# Recognizing a mixed surface on a bacterial histidine kinase-like protein

A surface that mixes hydrocarbon side chains, charged groups and exposed backbone poses a problem of selective burial. A binder must cover the nonpolar parts without leaving the polar ones deprived of both water and a partner. In this case the surface belonged to a bacterial signal transduction histidine kinase-like protein, and the binder was a helical minibinder of 74 residues.

Target sequence: METCPWVVNPHHAAARSRRPRILAADDDPDMRHILLAWLSPRHEIHVLADGEALLDAATEELPDLAIVDVHMPGADGWRVLSELRLRAGPRRMRVLILSGSVDDLEFLAHEDSGADGFLMKPVTRETLLRHVDSLLS

Starting binder: MSKKEIREELKREMKEMREQFREQIKRLERLIKKAGKSKGGNGKKLRLFAKMLENVKEQEEEFLKEMKEEIKKV

Predicted complex (target, then binder):
């Protein structure tokens, strides 16, 4: 079974040399500060105050992971997620949803949202880092 | 504020947040039960809700651990 020239070697894809790129959007400035402080040691992170800014940044360069608060003023977080999936197309991008309410989960289950993970607020540093690492692996 | 008063305040906050996590867990359990009664078409929904329930339970556990350590530091 020799390797085919068209077969992607997943071992090479997983051995990236650059820091993973994360875009995060949350309208709470305390949450933005926390995300930046916790994720910046090991990631290229950009933290934005709203969904339109997140979409603009993703259009310039698609992230490896998007962290989206579904309750943001100006742009519905669910619409932001849908638009991100459309712009990503076949490219690999993971999405983590942050929410203060499980009511948001029922919407997620009724739509093929493309979210890859979900965390309730409040989050701890250890929990966030573990889930981020899992999604980026 | 005394160390005793700070500890009691932290314990109250821990209890309140634990109650919030437990209420979210109960709501997720109800969603899982409701989805399980739907015939055939809810396998993806069930897996999503079960994964989310596991995540919320882990979050509660980590939160309680962190709060107990903060109380010890006082």

All structures and effects on binding were computed rather than measured. Each design was made from the parent sequence, meaning the best one found up to that point. Residues numbered 100 or above belong to the target, and all others named here belong to the binder.

## The second helix and its neighbors

The first design combined M52→T and F63→Y, both in the binder's second helix. The starting binder could not be placed reliably on the target, so neither original residue had assignable contacts. Predicted binding improved, and both mutations were carried forward. T52 rested against the target's L105 and F118, while Y63 only grazed T124. A compact threonine may have fitted this hydrophobic patch better than a long methionine, although the effects of the two mutations were not separated.

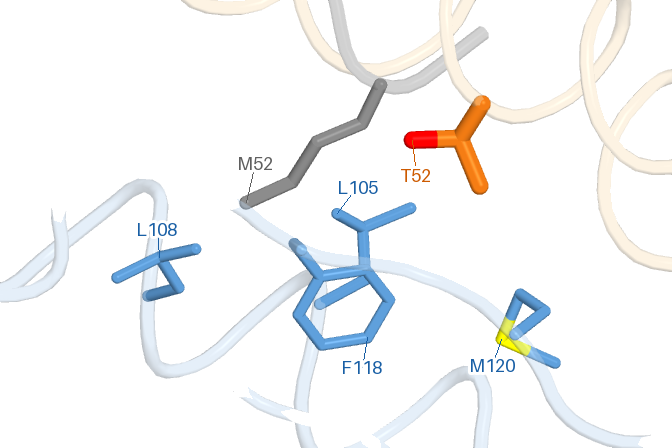
M52→T beside L105, L108, F118 and M120, with the old side chain in gray, the new one in orange and the target's residues in blue. Throughout, dashed lines are the polar contacts of just the one model drawn; a bond that most other predictions lack is treated as absent in the text.

T52→Q replaced the threonine lying against L105 and F118. Here the mutation lowered predicted binding, and threonine stayed. Glutamine kept both contacts and added a hydrogen bond to the F118 backbone. Elsewhere, L28 reached M120 and F49 reached E106, but V56 and Q59 lost contacts with M120, E62 stopped packing against T124, and E66 approached the like-charged E126. The longer side chain probably shifted the helix at a cost that its new bond did not repay.

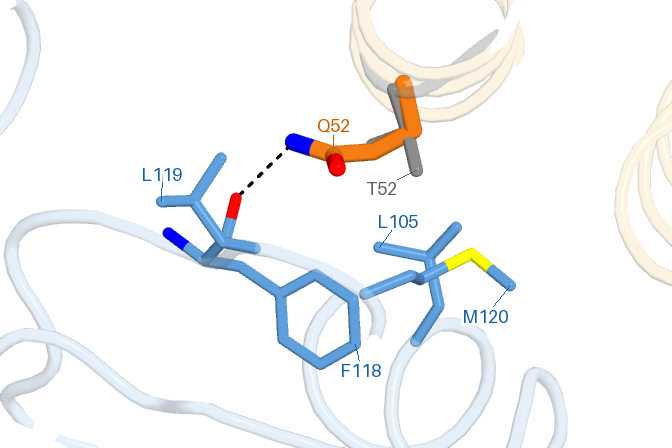
T52→Q with the target's L105, F118, L119 and M120.

The next design paired F21→I in the first helix with E62→N in the second. F21 had leaned on P122, while E62 had hydrogen-bonded to T124 and T127 and formed a salt bridge with R130. Relative to the parent sequence, the pair weakened the modelled association and was dropped. No reliable binding arrangement emerged. Losing the aromatic ring, the carboxylate or both could have been responsible.

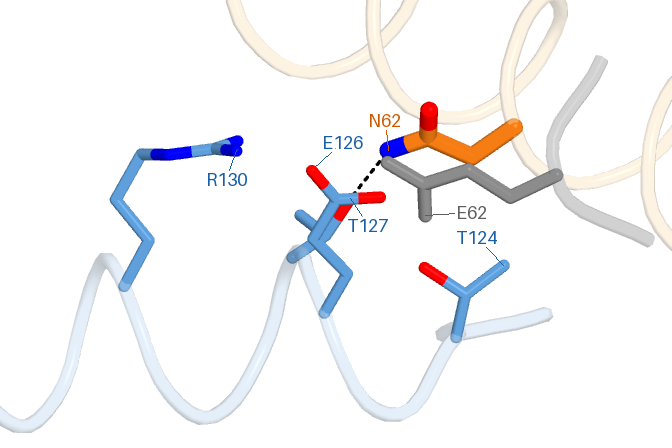
E62→N with the target's T124, E126, T127 and R130.

## The V102 and L105 patch and the binder's periphery

L28→I altered a first-helix leucine that touched V102. The resulting binder was a stronger predicted hit and became the parent sequence. Isoleucine reached both V102 and L105, and F49 gained contact with E106. Because the two side chains are isomers, the benefit probably came from shape, with branching nearer the backbone suiting this patch.

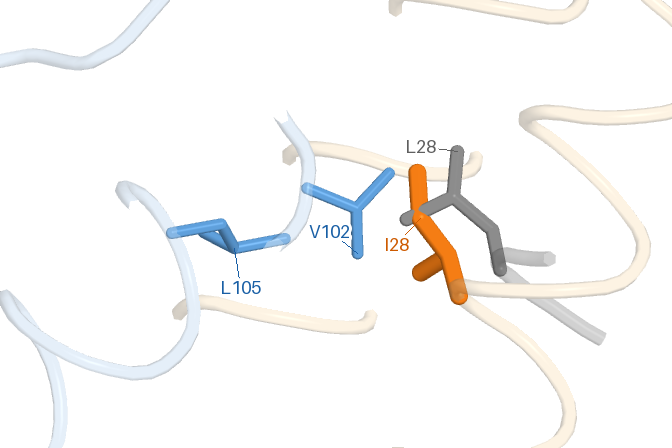
L28→I with the target's V102 and L105.

E66→N removed a charge from a second-helix position that had no persistent target contact. With this mutation the modelled complex stayed about as stable as before, and E66 was retained. Asparagine also found no partner. E62 exchanged its salt bridge with R130 for hydrogen bonds to the backbone of R125 and E126, apparently an even trade.

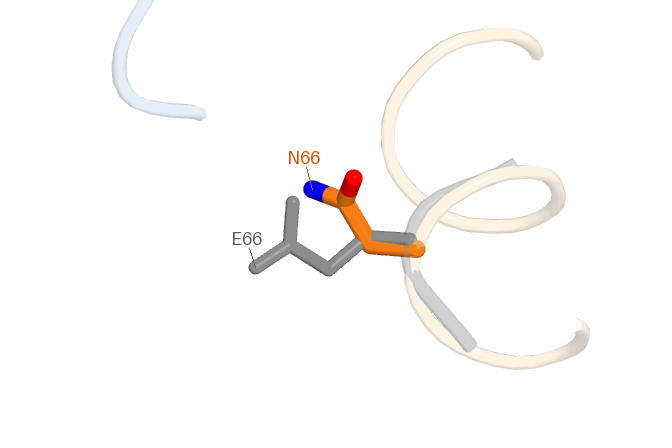
E66→N, with no target residue near enough to be drawn.

S38→A changed a serine in the binder's loop, likewise without lasting contact with the target. Predicted binding deteriorated, so serine was kept. Alanine did not engage the target either, and F49 lost its contact with E106. The serine hydroxyl may have helped organize the loop between the helices, but the contacts offered no direct explanation.

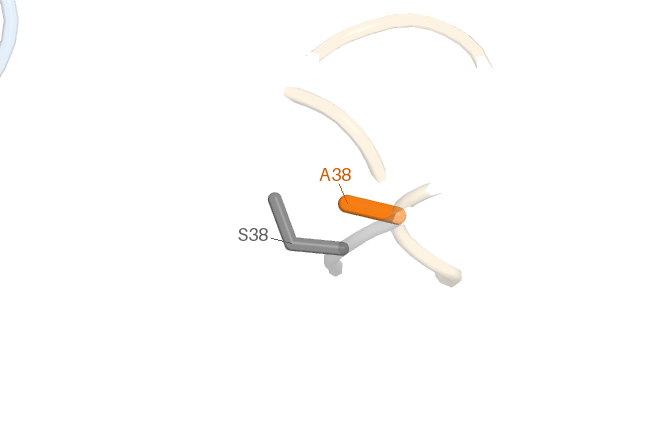
S38→A, with no target residue close enough to appear.

I28→V shortened the side chain that spanned V102 and L105. Here the mutation reduced computed binding, and isoleucine remained. Valine touched only L105, and R27 lost its salt bridge with D103, although Q24 gained a hydrogen bond to the G100 backbone. Taken with the leucine result, this suggested that position 28 needed both early branching and enough length to cover the two target side chains.

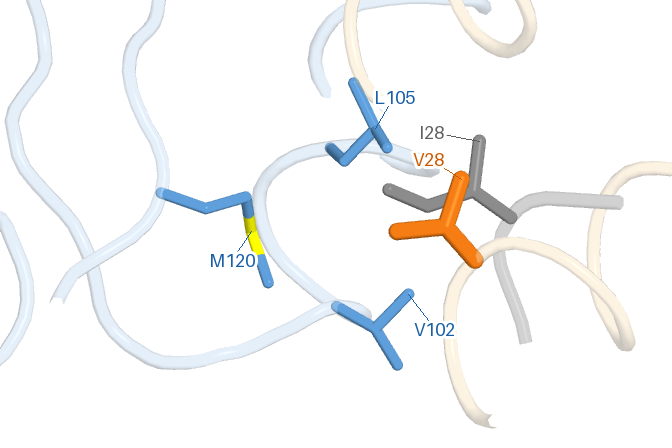
I28→V with the target's V102, L105 and M120.

## The flanks of the interface

F49→Y and E58→V were introduced together in the second helix. F49 had lain against L105, E106 and A109, and E58 had formed a salt bridge with R130. Relative to the parent sequence, the mutations strengthened the predicted association, and both were adopted. Y49 kept L105 and A109 but lost E106, while V58 merely brushed T127 and R130. The salt bridge from position 58 thus appeared dispensable, but the contacts did not explain the gain, and neither mutation could be credited alone.

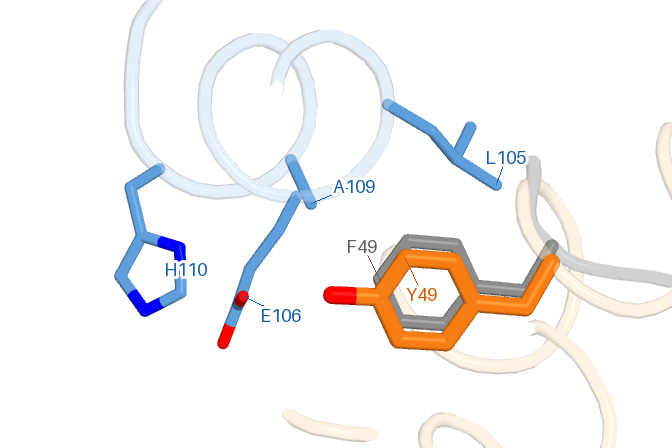
F49→Y with the target's L105, E106, A109 and H110.

Another design joined M17→T and K37→E in the first helix. M17 had rested on P122, whereas K37 had no regular partner on the target. This binder was a stronger computed hit than the parent sequence and replaced it. T17 scarcely reached P122, E37 stayed clear of the target, and Q20 now settled against P122. The smaller residue may have made room for Q20, though the charge reversal at position 37 could also have contributed.

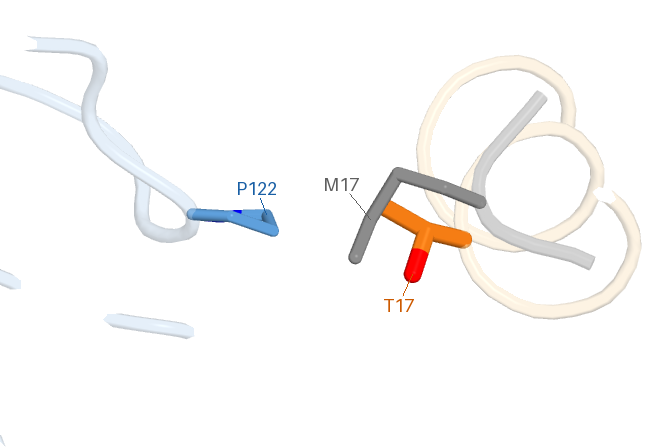
M17→T with the target's P122.

## The V102 to E106 helix face and the M120 to T124 backbone

R27→I and L31→I changed successive turns of the first helix. Both original residues had touched V102, with R27 also pairing with the charge of D103 and L31 also meeting E106. Owing to these mutations, the modelled complex weakened greatly, and neither was kept. I27 held on to V102 without the salt bridge, and I31 retained only E106. Poorer coverage of V102 was a plausible cause, as was the strain of fitting more β-branched side chains around I28.

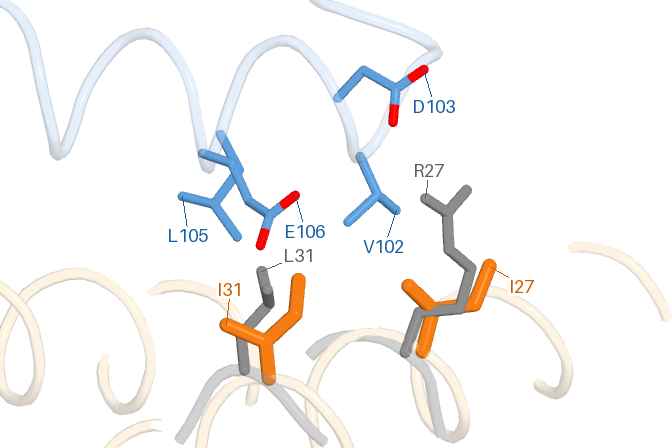
R27→I and L31→I with the target's V102, D103, L105 and E106.

L31→P was combined with Q59→W. L31 had covered V102 and E106. Q59, in the second helix, had hydrogen-bonded to the backbone of M120, P122 and T124 while nestling against V123, T124 and T127. Predicted binding deteriorated sharply, and the parent sequence stood. The binder could no longer be positioned with confidence. Proline tends to disrupt helices, and the bulky tryptophan cannot both donate and accept hydrogen bonds as an amide does, so either mutation might have sufficed.

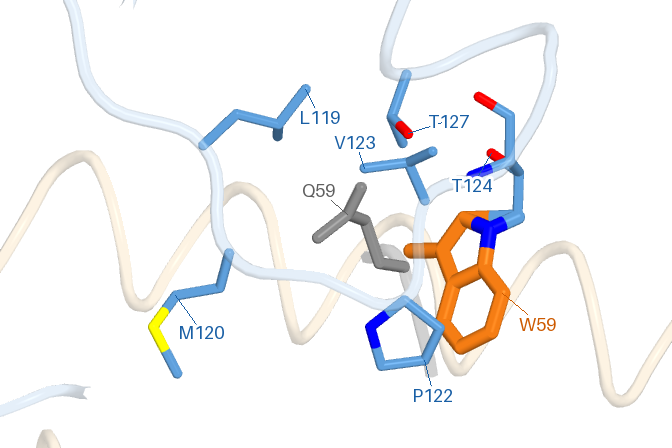
Q59→W with the target's L119, M120, P122, V123, T124 and T127.

The following design carried K34→E in the first helix and V56→M in the second. K34 had made glancing contact with E106, and V56 had sat against M120. Here the mutations lowered expected binding and were discarded. E34 had no lasting contact, while M56 still met M120. T52 also reached M120 and Q24 bonded to the G100 backbone, but R27 parted from D103, I28 from V102 and N55 from L119. The longer methionine may have displaced the binder, or E106 may have repelled the new glutamate.

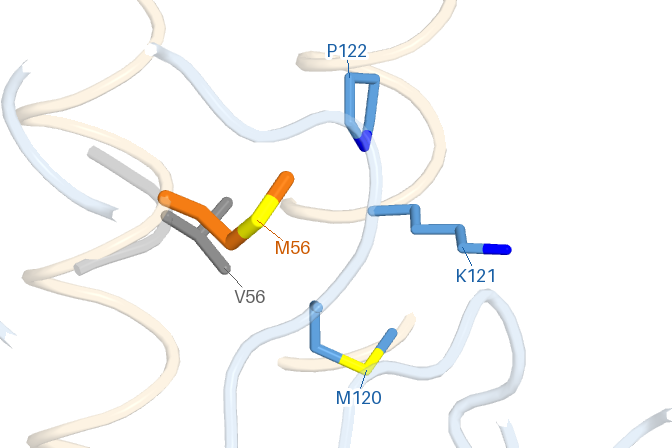
V56→M with the target's M120, K121 and P122.

L31→F and Q59→L replaced the leucine over V102 and E106 and the glutamine bonded to the target backbone. Compared with the parent sequence, they greatly weakened the predicted association and were not retained. No dependable placement of the binder was found. Leucine is close to glutamine in size but cannot satisfy polar backbone groups, and phenylalanine may have crowded V102. Since both positions again changed together, their shares of the loss remained unknown.

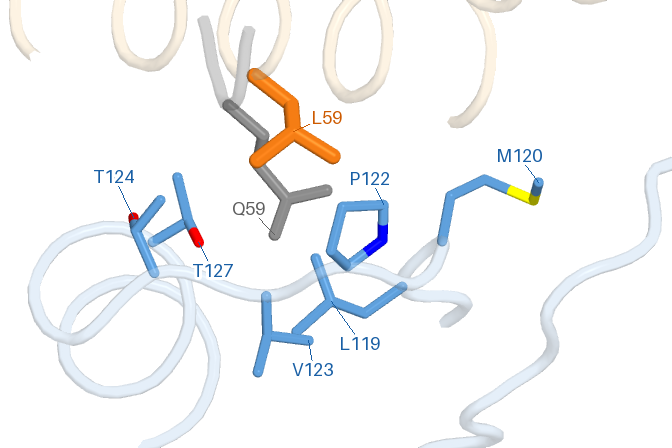
Q59→L with the target's L119, M120, P122, V123, T124 and T127.

## The P122 loop and the charged rims

F21→V was paired with K51→Y in the second helix. F21 had pressed against P122, and K51 had only just reached H131. The binder was a far weaker predicted hit than the parent sequence, which was left unchanged. Y51 made fuller contact with H131, but V21 lost touch with the target and Q20 also left P122. As with F21→I, the result was consistent with a need for an aromatic ring against the proline, though neither replacement was tested alone.

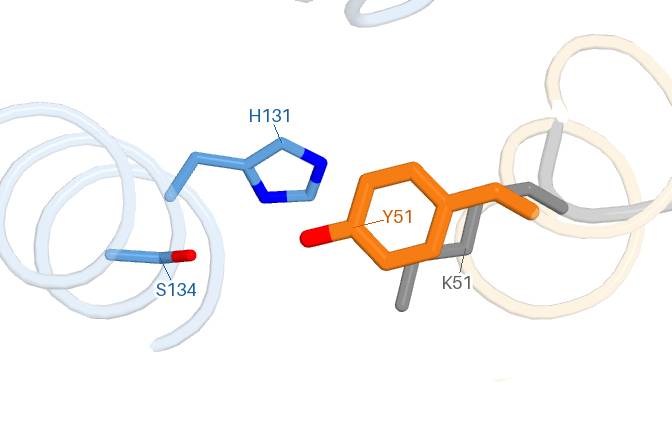
K51→Y with the target's H131 and S134.

Q24→I replaced a first-helix glutamine that lay against M120 and hydrogen-bonded to the K121 backbone. Owing to this mutation, the computed complex weakened, so glutamine was kept. Isoleucine preserved the M120 contact but could not form the hydrogen bond, and Q20 drew away from P122. The amide probably helped align the helix in a way that nonpolar contact alone could not.

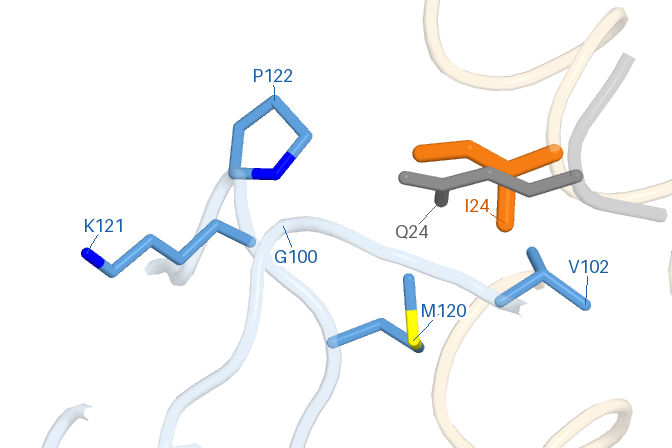
Q24→I with the target's G100, V102, M120, K121 and P122.

R27→E reversed the charge of the residue that touched V102 and formed a salt bridge with D103. Predicted binding remained comparable, and arginine stayed in the parent sequence. Glutamate lost the bridge but still lay against V102. The ion pair therefore seemed to contribute little, which suggested that the large loss with R27→I and L31→I had arisen from something other than the missing charge.

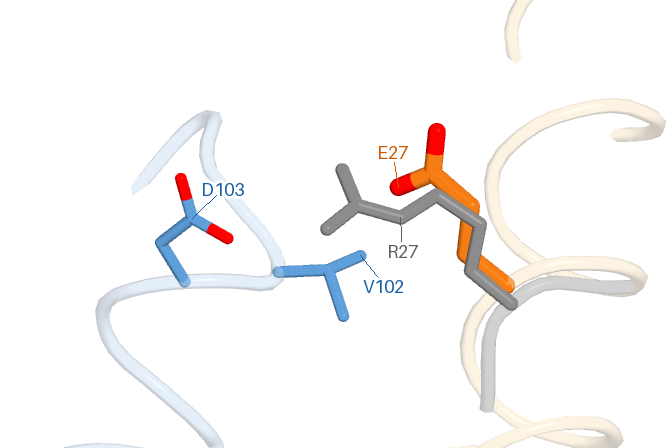
R27→E with the target's V102 and D103.

E62→D and Y63→I altered adjacent second-helix residues. E62 had hydrogen-bonded to T124 and T127, paired with R130 and lain against T124 and the like-charged E126, while Y63 had skimmed T124. Here the mutations lowered modelled binding steeply, and both were rejected. Aspartate kept T127 and R130 but lost T124 and E126, and I63 fitted more closely against T124. Q24 switched its backbone bond from K121 to V102 and Q59 gained packing against M120, while Q20 left P122 and N55 left L119. The shorter acid may have pulled the binder out of register, although the isoleucine could also have shifted it.

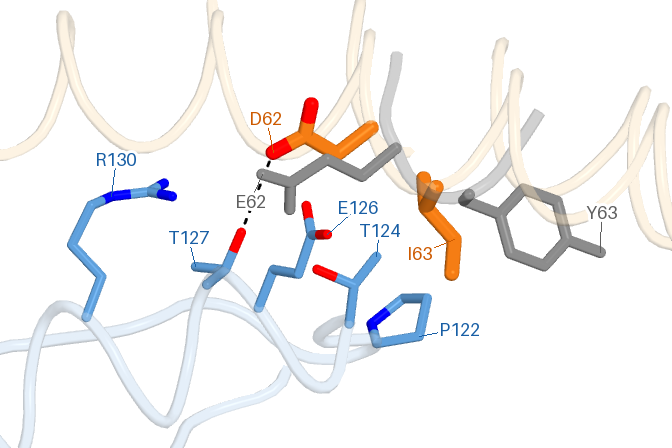
E62→D and Y63→I with the target's P122, T124, E126, T127 and R130.

## The interface as a whole

The best design was the one that added M17→T and K37→E to the earlier M52→T, F63→Y, L28→I, F49→Y and E58→V. It was predicted to bind far better than the starting binder, through a confidently modelled interface.

Final binder: MSKKEIREELKREMKETREQFREQIKRIERLIKKAGESKGGNGKKLRLYAKTLENVKVQEEEYLKEMKEEIKKV

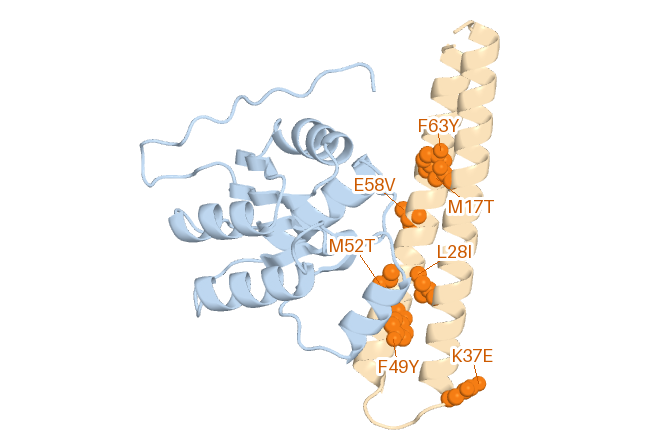
The final complex, with the target in pale blue, the binder in pale orange and the side chains that differ from the start as orange spheres.

The predictions favored closely fitted side chains over the target's hydrophobic surface. The clearest preferences were for isoleucine at 28, spanning V102 and L105, and compact threonine at 52, against L105 and F118. L31, L48, Y49 and V56 completed the cover from V102 to M120, and the aromatic F21 joined Q20 on P122.

At the polar parts, the predictions favored hydrogen-bonding groups of suitable reach: glutamines at 24 and 59 for the exposed backbone, and glutamate at 62 for T124, T127 and R130. Of these, only Q24 was tested in isolation. K45 and N55 bonded to H110 and H131, respectively, but were never varied, and the salt bridges from positions 27 and 58 appeared expendable.

The changes to avoid, according to the models, were lengthening residue 52, shortening 28, removing the amide at 24 and replacing the loop serine at 38 with alanine. Paired mutations argued, with less certainty, against shrinking F21 or E62, enlarging V56, and replacing L31 or Q59.